The target was a protein from Actinomycetes that contains a Glu/Leu/Phe/Val dehydrogenase dimerization domain. The sequence used may cover only one domain of it.

Target sequence: MGMTQAFEHEDVVVRRGRRSGLPVIIAVHSRALGPAVGGCRLRRYDTWQHGVTDALRLSRAMTYKAAAAGLKFGGGKSVIALDQGTELTPQLREAALEDLGELIASFQGSYRTGPDIGTGPEDMVVLHRFSPHAYCAPEEHGGTGNSGGPTATGVLASIFLEGPPTESVDPFALWG

The site was largely helical, and the binder set against it was a 63-residue minibinder with three helices.

Starting binder sequence: MTFIELFKELVNSNLSEEELYDALYEKLKPLFADFPDISKEDLELVVEEFVKDVLQLRKELAQ

Structure prediction before any mutation:
């Protein structure tokens, strides 16, 4: 049962997006090893509280994943929580990503994101309008990109073959 | 064998998702044993995340 543990996350923000009206959530489990890193999940939930539960669970898992891989990053996660009845038009999707981008910027680099379930490189372009703290955007928008070279997974393969990354390497090539 | 060595071997293998899970779980379980705050659920999520990484990397290297 996952909810019996003491609250241990360094920071959890739940915000109603001013553009989208959707719940936008960032959970930072730990920054002890470096900036918190974890993907942006866009997903339907029965309740927005289930989105918070996902953010809490997944950000903690990212802390342990980074430690197991020997990486100098902490664990974080962001969630855009859709209810079951809301139609995700392109306009609503962009609005929600802008809401998240604003929230990510407020962490001033201490939380960094990338694609996860429901998001991809083109969504990172929207986040990049607000800060550089979204990995795996197309290269032409200041990200590491999939557009001109090996995919994010290809960079991950290089890191695991050659050893732990430096701070300049896209950490999202290491975590899904 | 180190975790990184195992990970590389799994990427280059034809193991099923279930076999990947089992191999990663057995490797990570003792690594996490020294951290009493890590639950079984936490370990399982970390293993699932690494399985996804292996599968995605295989897919991209096949392209």

At the start, the binder's third helix lay along the target helix running from Arg57 to Ala68 and continued to Thr153, Leu156 and Ala157. Its first helix met target Phe160, while its second helix and the following loop met target Tyr64. All structures here were modeled, and every binding outcome is a prediction from those models, not a measurement. Each mutant was compared with the best design up to that point, called the parent sequence.

I38V+Q56M changed binder Ile38, a loop residue resting on target Tyr64, and Gln56, which lay against target Thr153 from the third helix. The mutant was predicted to be a stronger binder than the starting design and became the parent sequence. The binder shifted position, with Val38 touching both Tyr64 and Trp175 and Met56 finding no steady partner. The smaller valine may have let the loop settle against the aromatic rings, but neither mutation was tested alone.

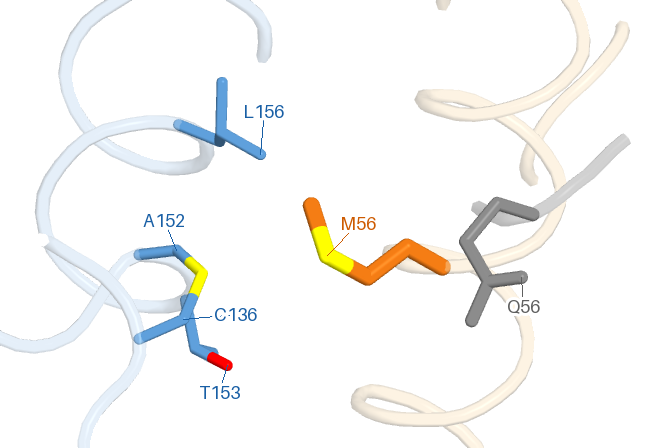
Q56M near target Ala152, Thr153 and Leu156, with the old side chain in gray, the new one in orange and target residues in blue. Each close-up shows one of several predicted models, with close polar atoms joined by dashes; only those that persist from model to model count as bonds in the text.

F7H+F35E replaced two binder phenylalanines: Phe7 in the first helix, which touched target Phe160, and Phe35 in the loop, which touched target Phe172 and Trp175. The mutant was a worse predicted binder than the parent sequence and was dropped. Neither new residue held a contact, and as the binder moved, its Glu49 traded target Lys65 for a salt bridge with Arg41. Polar side chains probably suited these aromatic surfaces poorly, though the loss could not be assigned to either mutation.

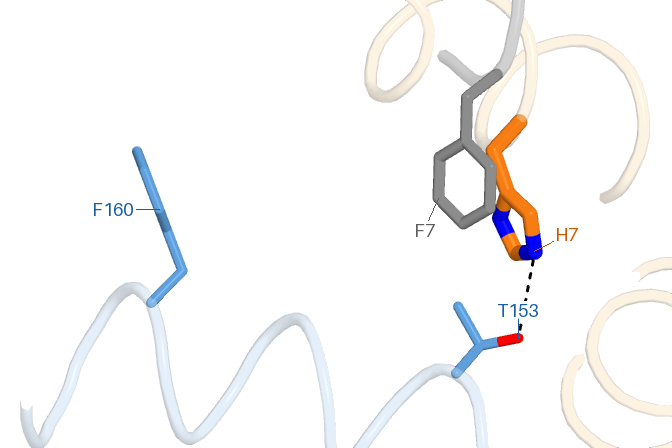
F7H with target Thr153 and Phe160.

F32V shortened a second-helix residue whose ring sat among target Tyr64, Ala68, Phe172 and Trp175. The bottom line was poorer predicted binding, so Phe32 stayed. Val32 reached none of those partners steadily, the binder shifted, and its Phe50 came away from target Ala68 and Ala69. Valine is hydrophobic too, so the likely problem was that it was too small to span this patch.

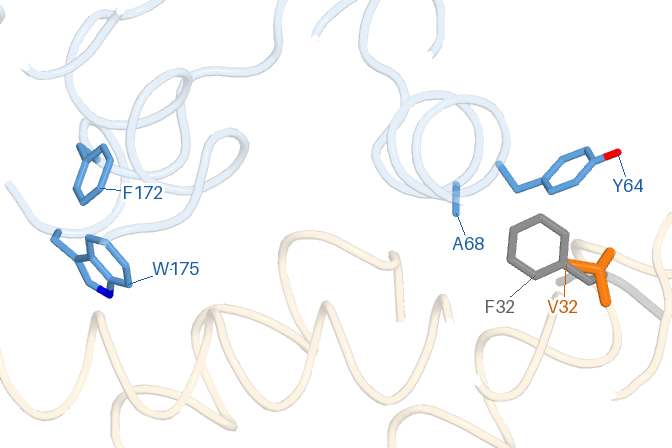
F32V with target Tyr64, Ala68, Phe172 and Trp175.

E49K reversed a charge in the third helix. Binder Glu49 had lain against target Met62 and Lys65 and formed a salt bridge with Lys77, with the acidic Asp116 also close. Had this mutation gone ahead, the parent sequence would have been the better predicted binder by far. The mutant could not be placed on the target with confidence. A lysine here would face the target's own lysines, and that repulsion probably outweighed any attraction to Asp116.

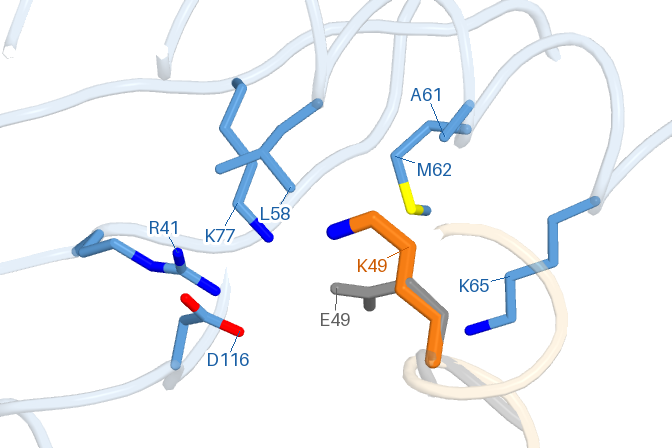
E49K laid onto the parent's pose, with target Arg41, Met62, Lys65, Lys77 and Asp116.

L31F+V46I enlarged binder Leu31, which touched target Phe172 from the second helix, and Val46, which sat on target Ala61, Tyr64 and Lys65 from the third. As a variant of the parent sequence, it was predicted to be a weaker binder and was not kept. Phe31 met Ala67 and Ala68 instead, while Ile46 kept the valine's partners. The binder moved, separating its Asp42 from target Tyr64 and its Phe50 from target Ala68. Extra bulk at either position may have disturbed a close fit.

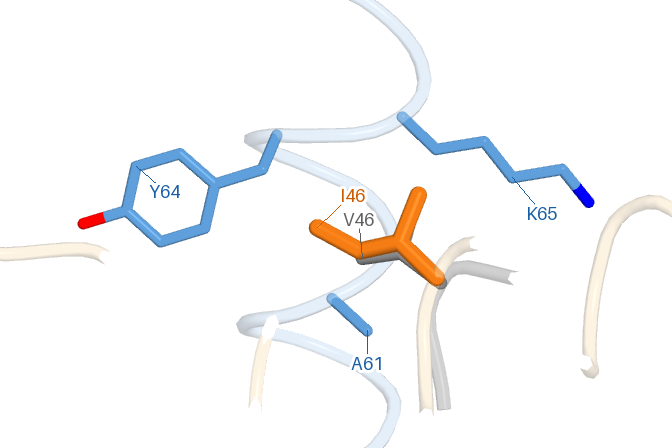
V46I with target Ala61, Tyr64 and Lys65.

K8R+D42E preserved both charges. Binder Lys8, in the first helix, had touched target Leu161, while Asp42, early in the third, had paired with target Arg60 and rested on Tyr64. The mutant was a far worse predicted binder than the parent sequence and was discarded. It had no reliable placement from which to read contacts. The longer glutamate may have spoiled the salt bridge geometry, although the arginine could also have contributed.

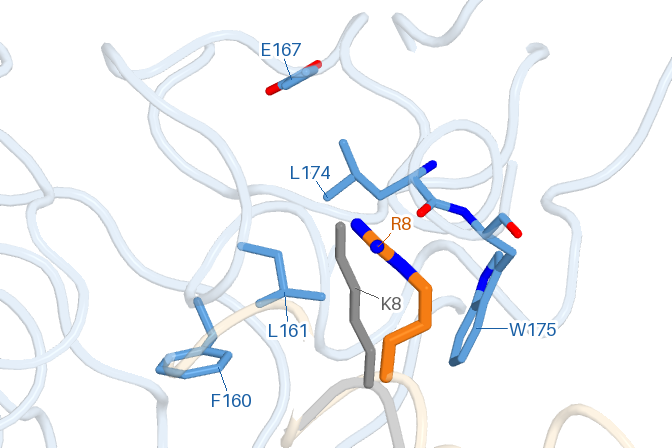
K8R with target Phe160, Leu161, Glu167, Leu174 and Trp175.

F7Y added a hydroxyl to the first-helix ring that lay on target Phe160. Predicted binding was essentially unaffected, and the parent sequence was retained. Tyr7 made the same contact, which suggested that a six-membered aromatic ring served here with or without the hydroxyl.

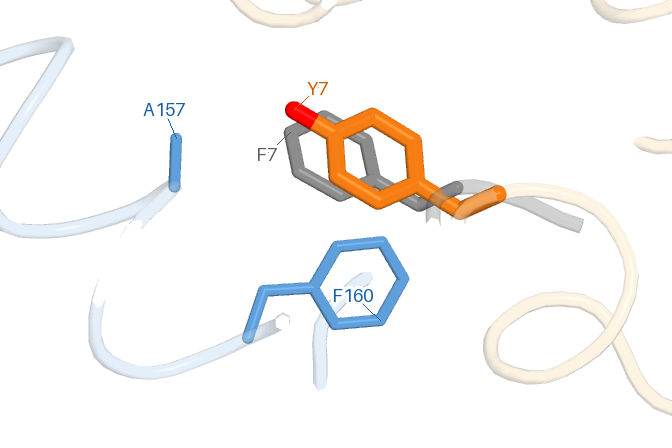
F7Y with target Ala157 and Phe160.

E41A+K52E altered two charges in the third helix. Binder Glu41 had no steady partner, whereas Lys52 formed a salt bridge with target Asp116 while lying near Lys77. The parent sequence was predicted to remain the better binder, so the pair did not go ahead. Ala41 also lacked a partner, and Glu52 only grazed target Ile117. The binder shifted, and its Phe7 left target Phe160. Replacing the partner of Asp116 with another acid was a plausible cause, but it was not separated from E41A.

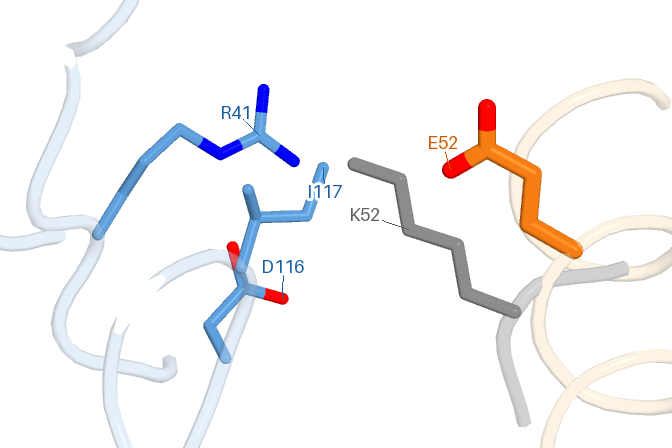
K52E with target Arg41, Asp116 and Ile117.

L45F put a ring in place of the third-helix leucine that nestled against target Arg57, Leu58 and Ala61. This variant was predicted to be a weaker binder than the parent sequence and was set aside. Phe45 kept those partners, but the binder moved, parting its Val46 from target Lys65 and its Phe50 from target Ala69. The ring was probably too bulky to let the rest of the helix lie as before.

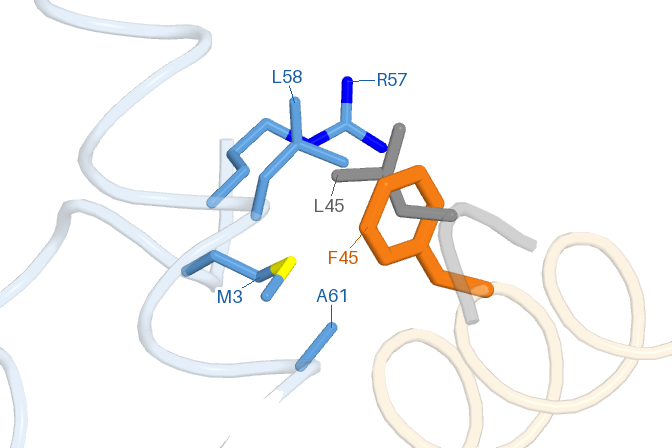
L45F with target Met3, Arg57, Leu58 and Ala61.

F50W enlarged binder Phe50, which touched target Lys65, Ala68, Ala69 and Phe160 from the middle of the third helix. The mutant was predicted to be about as good a binder as the parent sequence, which stayed in place. Trp50 kept all of these partners except Ala68. There seemed to be room for a larger ring, but no reward for filling it.

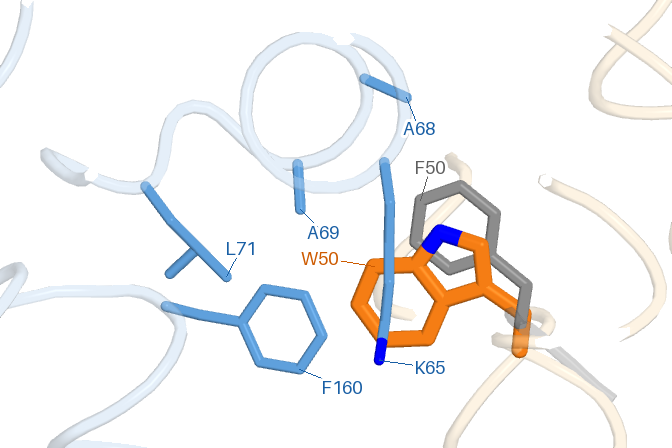
F50W with target Lys65, Ala68, Ala69 and Phe160.

L45E placed an acid where binder Leu45 met target Arg57, Leu58 and Ala61. The result was much poorer predicted binding, and the leucine was kept. No convincing bound arrangement emerged. Despite the nearby arginine, a carboxylate would be costly to bury against Leu58 and Ala61. Together with L45F, this pointed to a need for a nonpolar side chain of moderate size.

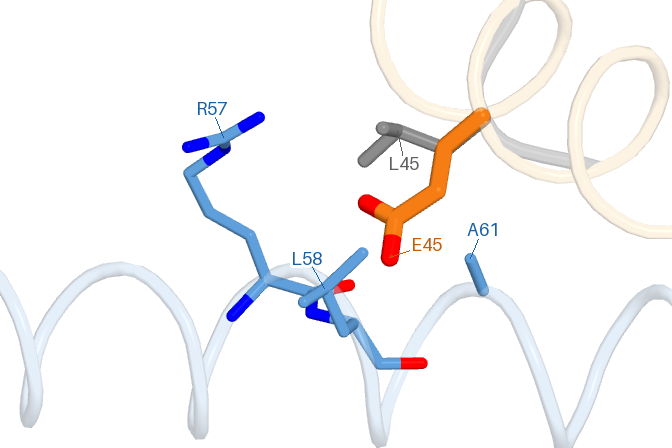
L45E laid onto the parent's pose, with target Arg57, Leu58 and Ala61.

D42T removed the charge from the binder aspartate that paired with target Arg60 beside Tyr64. Had it gone ahead, the parent sequence would have been much the better predicted binder. The mutant's position on the target was left uncertain. Threonine cannot form the salt bridge, and this single mutation showed that position 42 mattered in its own right. The earlier result with D42E was consistent with a need for aspartate's short reach as well as its charge.

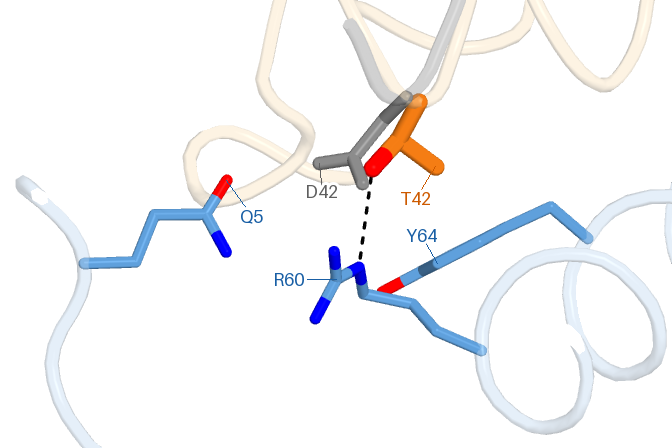
D42T with target Gln5, Arg60 and Tyr64.

D37L made a binder loop residue hydrophobic, replacing an aspartate that only brushed target Tyr64. The variant was predicted to be a weaker binder than the parent sequence and was not carried forward. Leu37 made only glancing contact with Tyr64 and Trp175. The contacts did not explain the drop, though the leucine may have been left largely exposed to water.

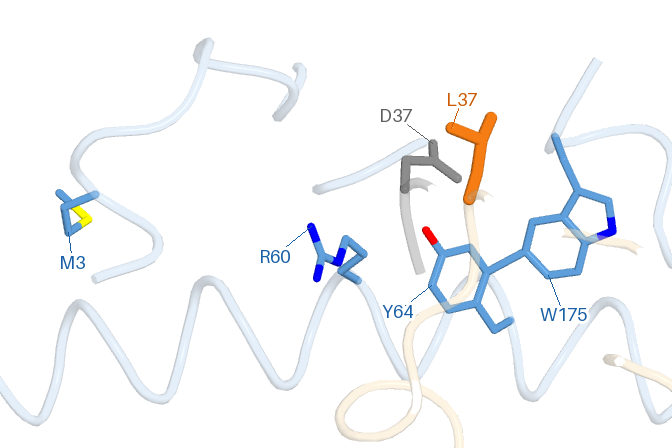
D37L with target Arg60, Tyr64 and Trp175.

F50Y added a hydroxyl to the third-helix ring lying among target Lys65, Ala68, Ala69 and Phe160. The mutant was a better predicted binder and became the parent sequence. Tyr50 gave up the other partners but stayed against Lys65 and hydrogen-bonded to its backbone. Elsewhere, binder Phe3 gained target Ala69 and binder Leu57 gained target Thr153. Since tryptophan had brought no gain, a well-placed hydrogen bond was a likelier explanation than size.

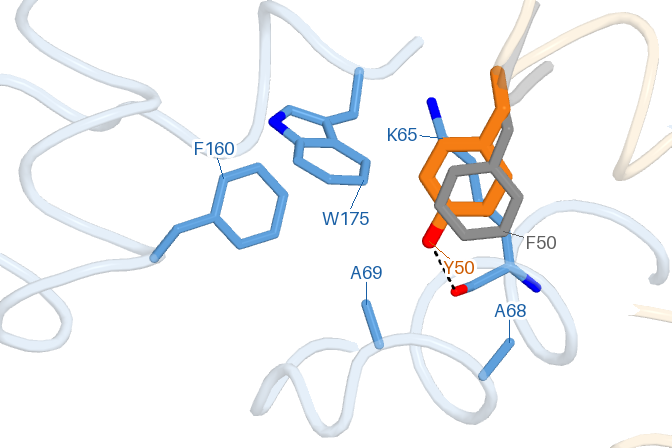
F50Y with target Lys65, Ala68, Ala69 and Phe160.

I4L moved the branch point of a first-helix side chain that touched target Ala69 and Phe160. Predicted binding came out about the same, and Ile4 was retained. Leu4 only skimmed Ala69, and binder Phe7 also lost target Phe160. These particular contacts apparently counted for little.

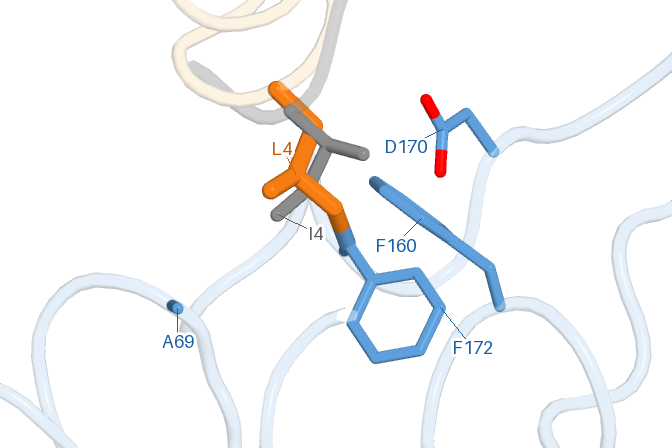
I4L with target Ala69, Phe160 and Phe172.

K8I replaced the first-helix lysine, which by then lay against target Phe160. Had it gone ahead, it would have roughly matched the parent sequence in predicted binding, so Lys8 stayed. Ile8 rested on the same ring. The contact probably relied on the lysine's hydrocarbon stem, for which isoleucine could stand in, and not on its charge.

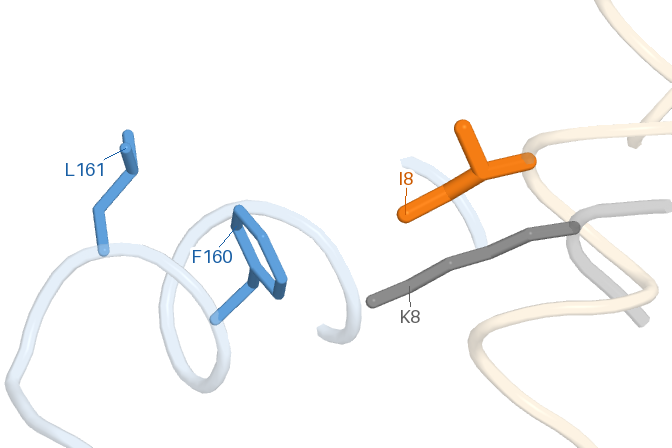
K8I with target Phe160 and Leu161.

D37K reversed the charge of the binder loop aspartate that lightly touched target Tyr64. This variant was predicted to be a stronger binder and took over as the parent sequence. The backbone of Lys37 formed a hydrogen bond with target Arg60. Leucine had also removed the acid yet fared worse, so losing the negative charge was not enough. A flexible, charged side chain may have helped the loop present its backbone to the arginine.

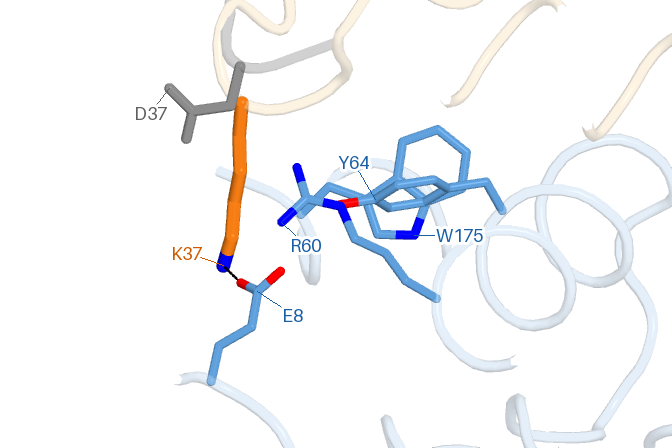
D37K with target Glu8, Arg60, Tyr64 and Trp175.

P30N replaced a proline in the binder's second helix that had no steady contact with the target. The mutant was a better predicted binder than the parent sequence and was adopted. Asn30 had no partner either, but its neighbor Leu31 now touched target Ala68. The effect was probably indirect: proline restricts the backbone and lacks an amide hydrogen, so removing it may have let the helix settle closer.

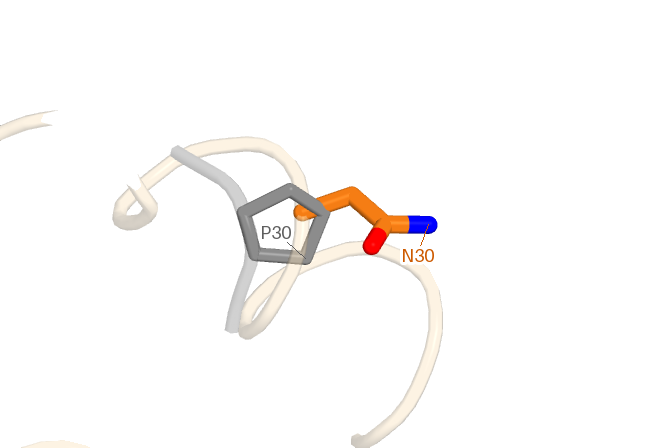
P30N, with no target residue close enough to be drawn.

The best design overall carried P30N+D37K+I38V+F50Y+Q56M. It was predicted to bind far better than the starting design, and its interface was modeled with confidence.

Final binder sequence: MTFIELFKELVNSNLSEEELYDALYEKLKNLFADFPKVSKEDLELVVEEYVKDVLMLRKELAQ

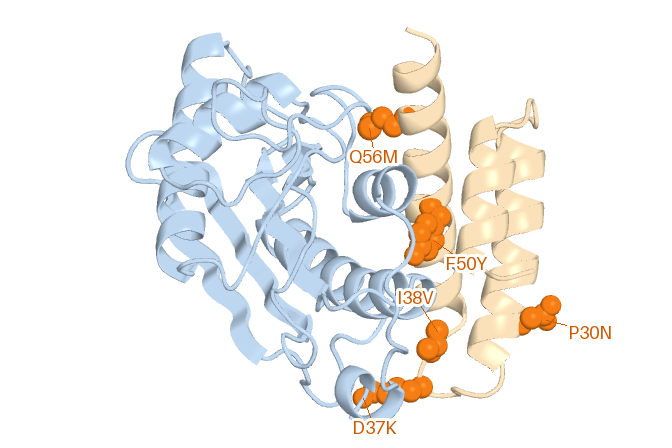
The whole final complex, with the target in pale blue, the binder in pale orange and the side chains that differ from the start as orange spheres.

For this target, the predictions favored a binder whose third helix matched the alternating charged and nonpolar surface from Arg57 to Lys65. That meant aspartate at binder position 42 facing target Arg60, leucine at 45 over Leu58 and Ala61, and glutamate at 49 near Lys65 and Lys77. Tyrosine at 50 added a hydrogen bond to the Lys65 backbone. Valine at 46 and a lysine at 52 opposite target Asp116 also appeared preferable, though both were changed only in double mutants.

Beside that helix, the predictions favored a large aromatic side chain at binder position 32 against target Tyr64 and Ala68, lysine over aspartate or leucine at 37, and asparagine over proline at 30. The first helix, near target Phe160, tolerated substitutions at 4, 7 and 8 that kept a nonpolar surface. The changes most clearly to avoid were removing the acid at 42, putting a positive charge at 49 and burying a carboxylate at 45, followed by adding bulk at 45 or shrinking the side chain at 32.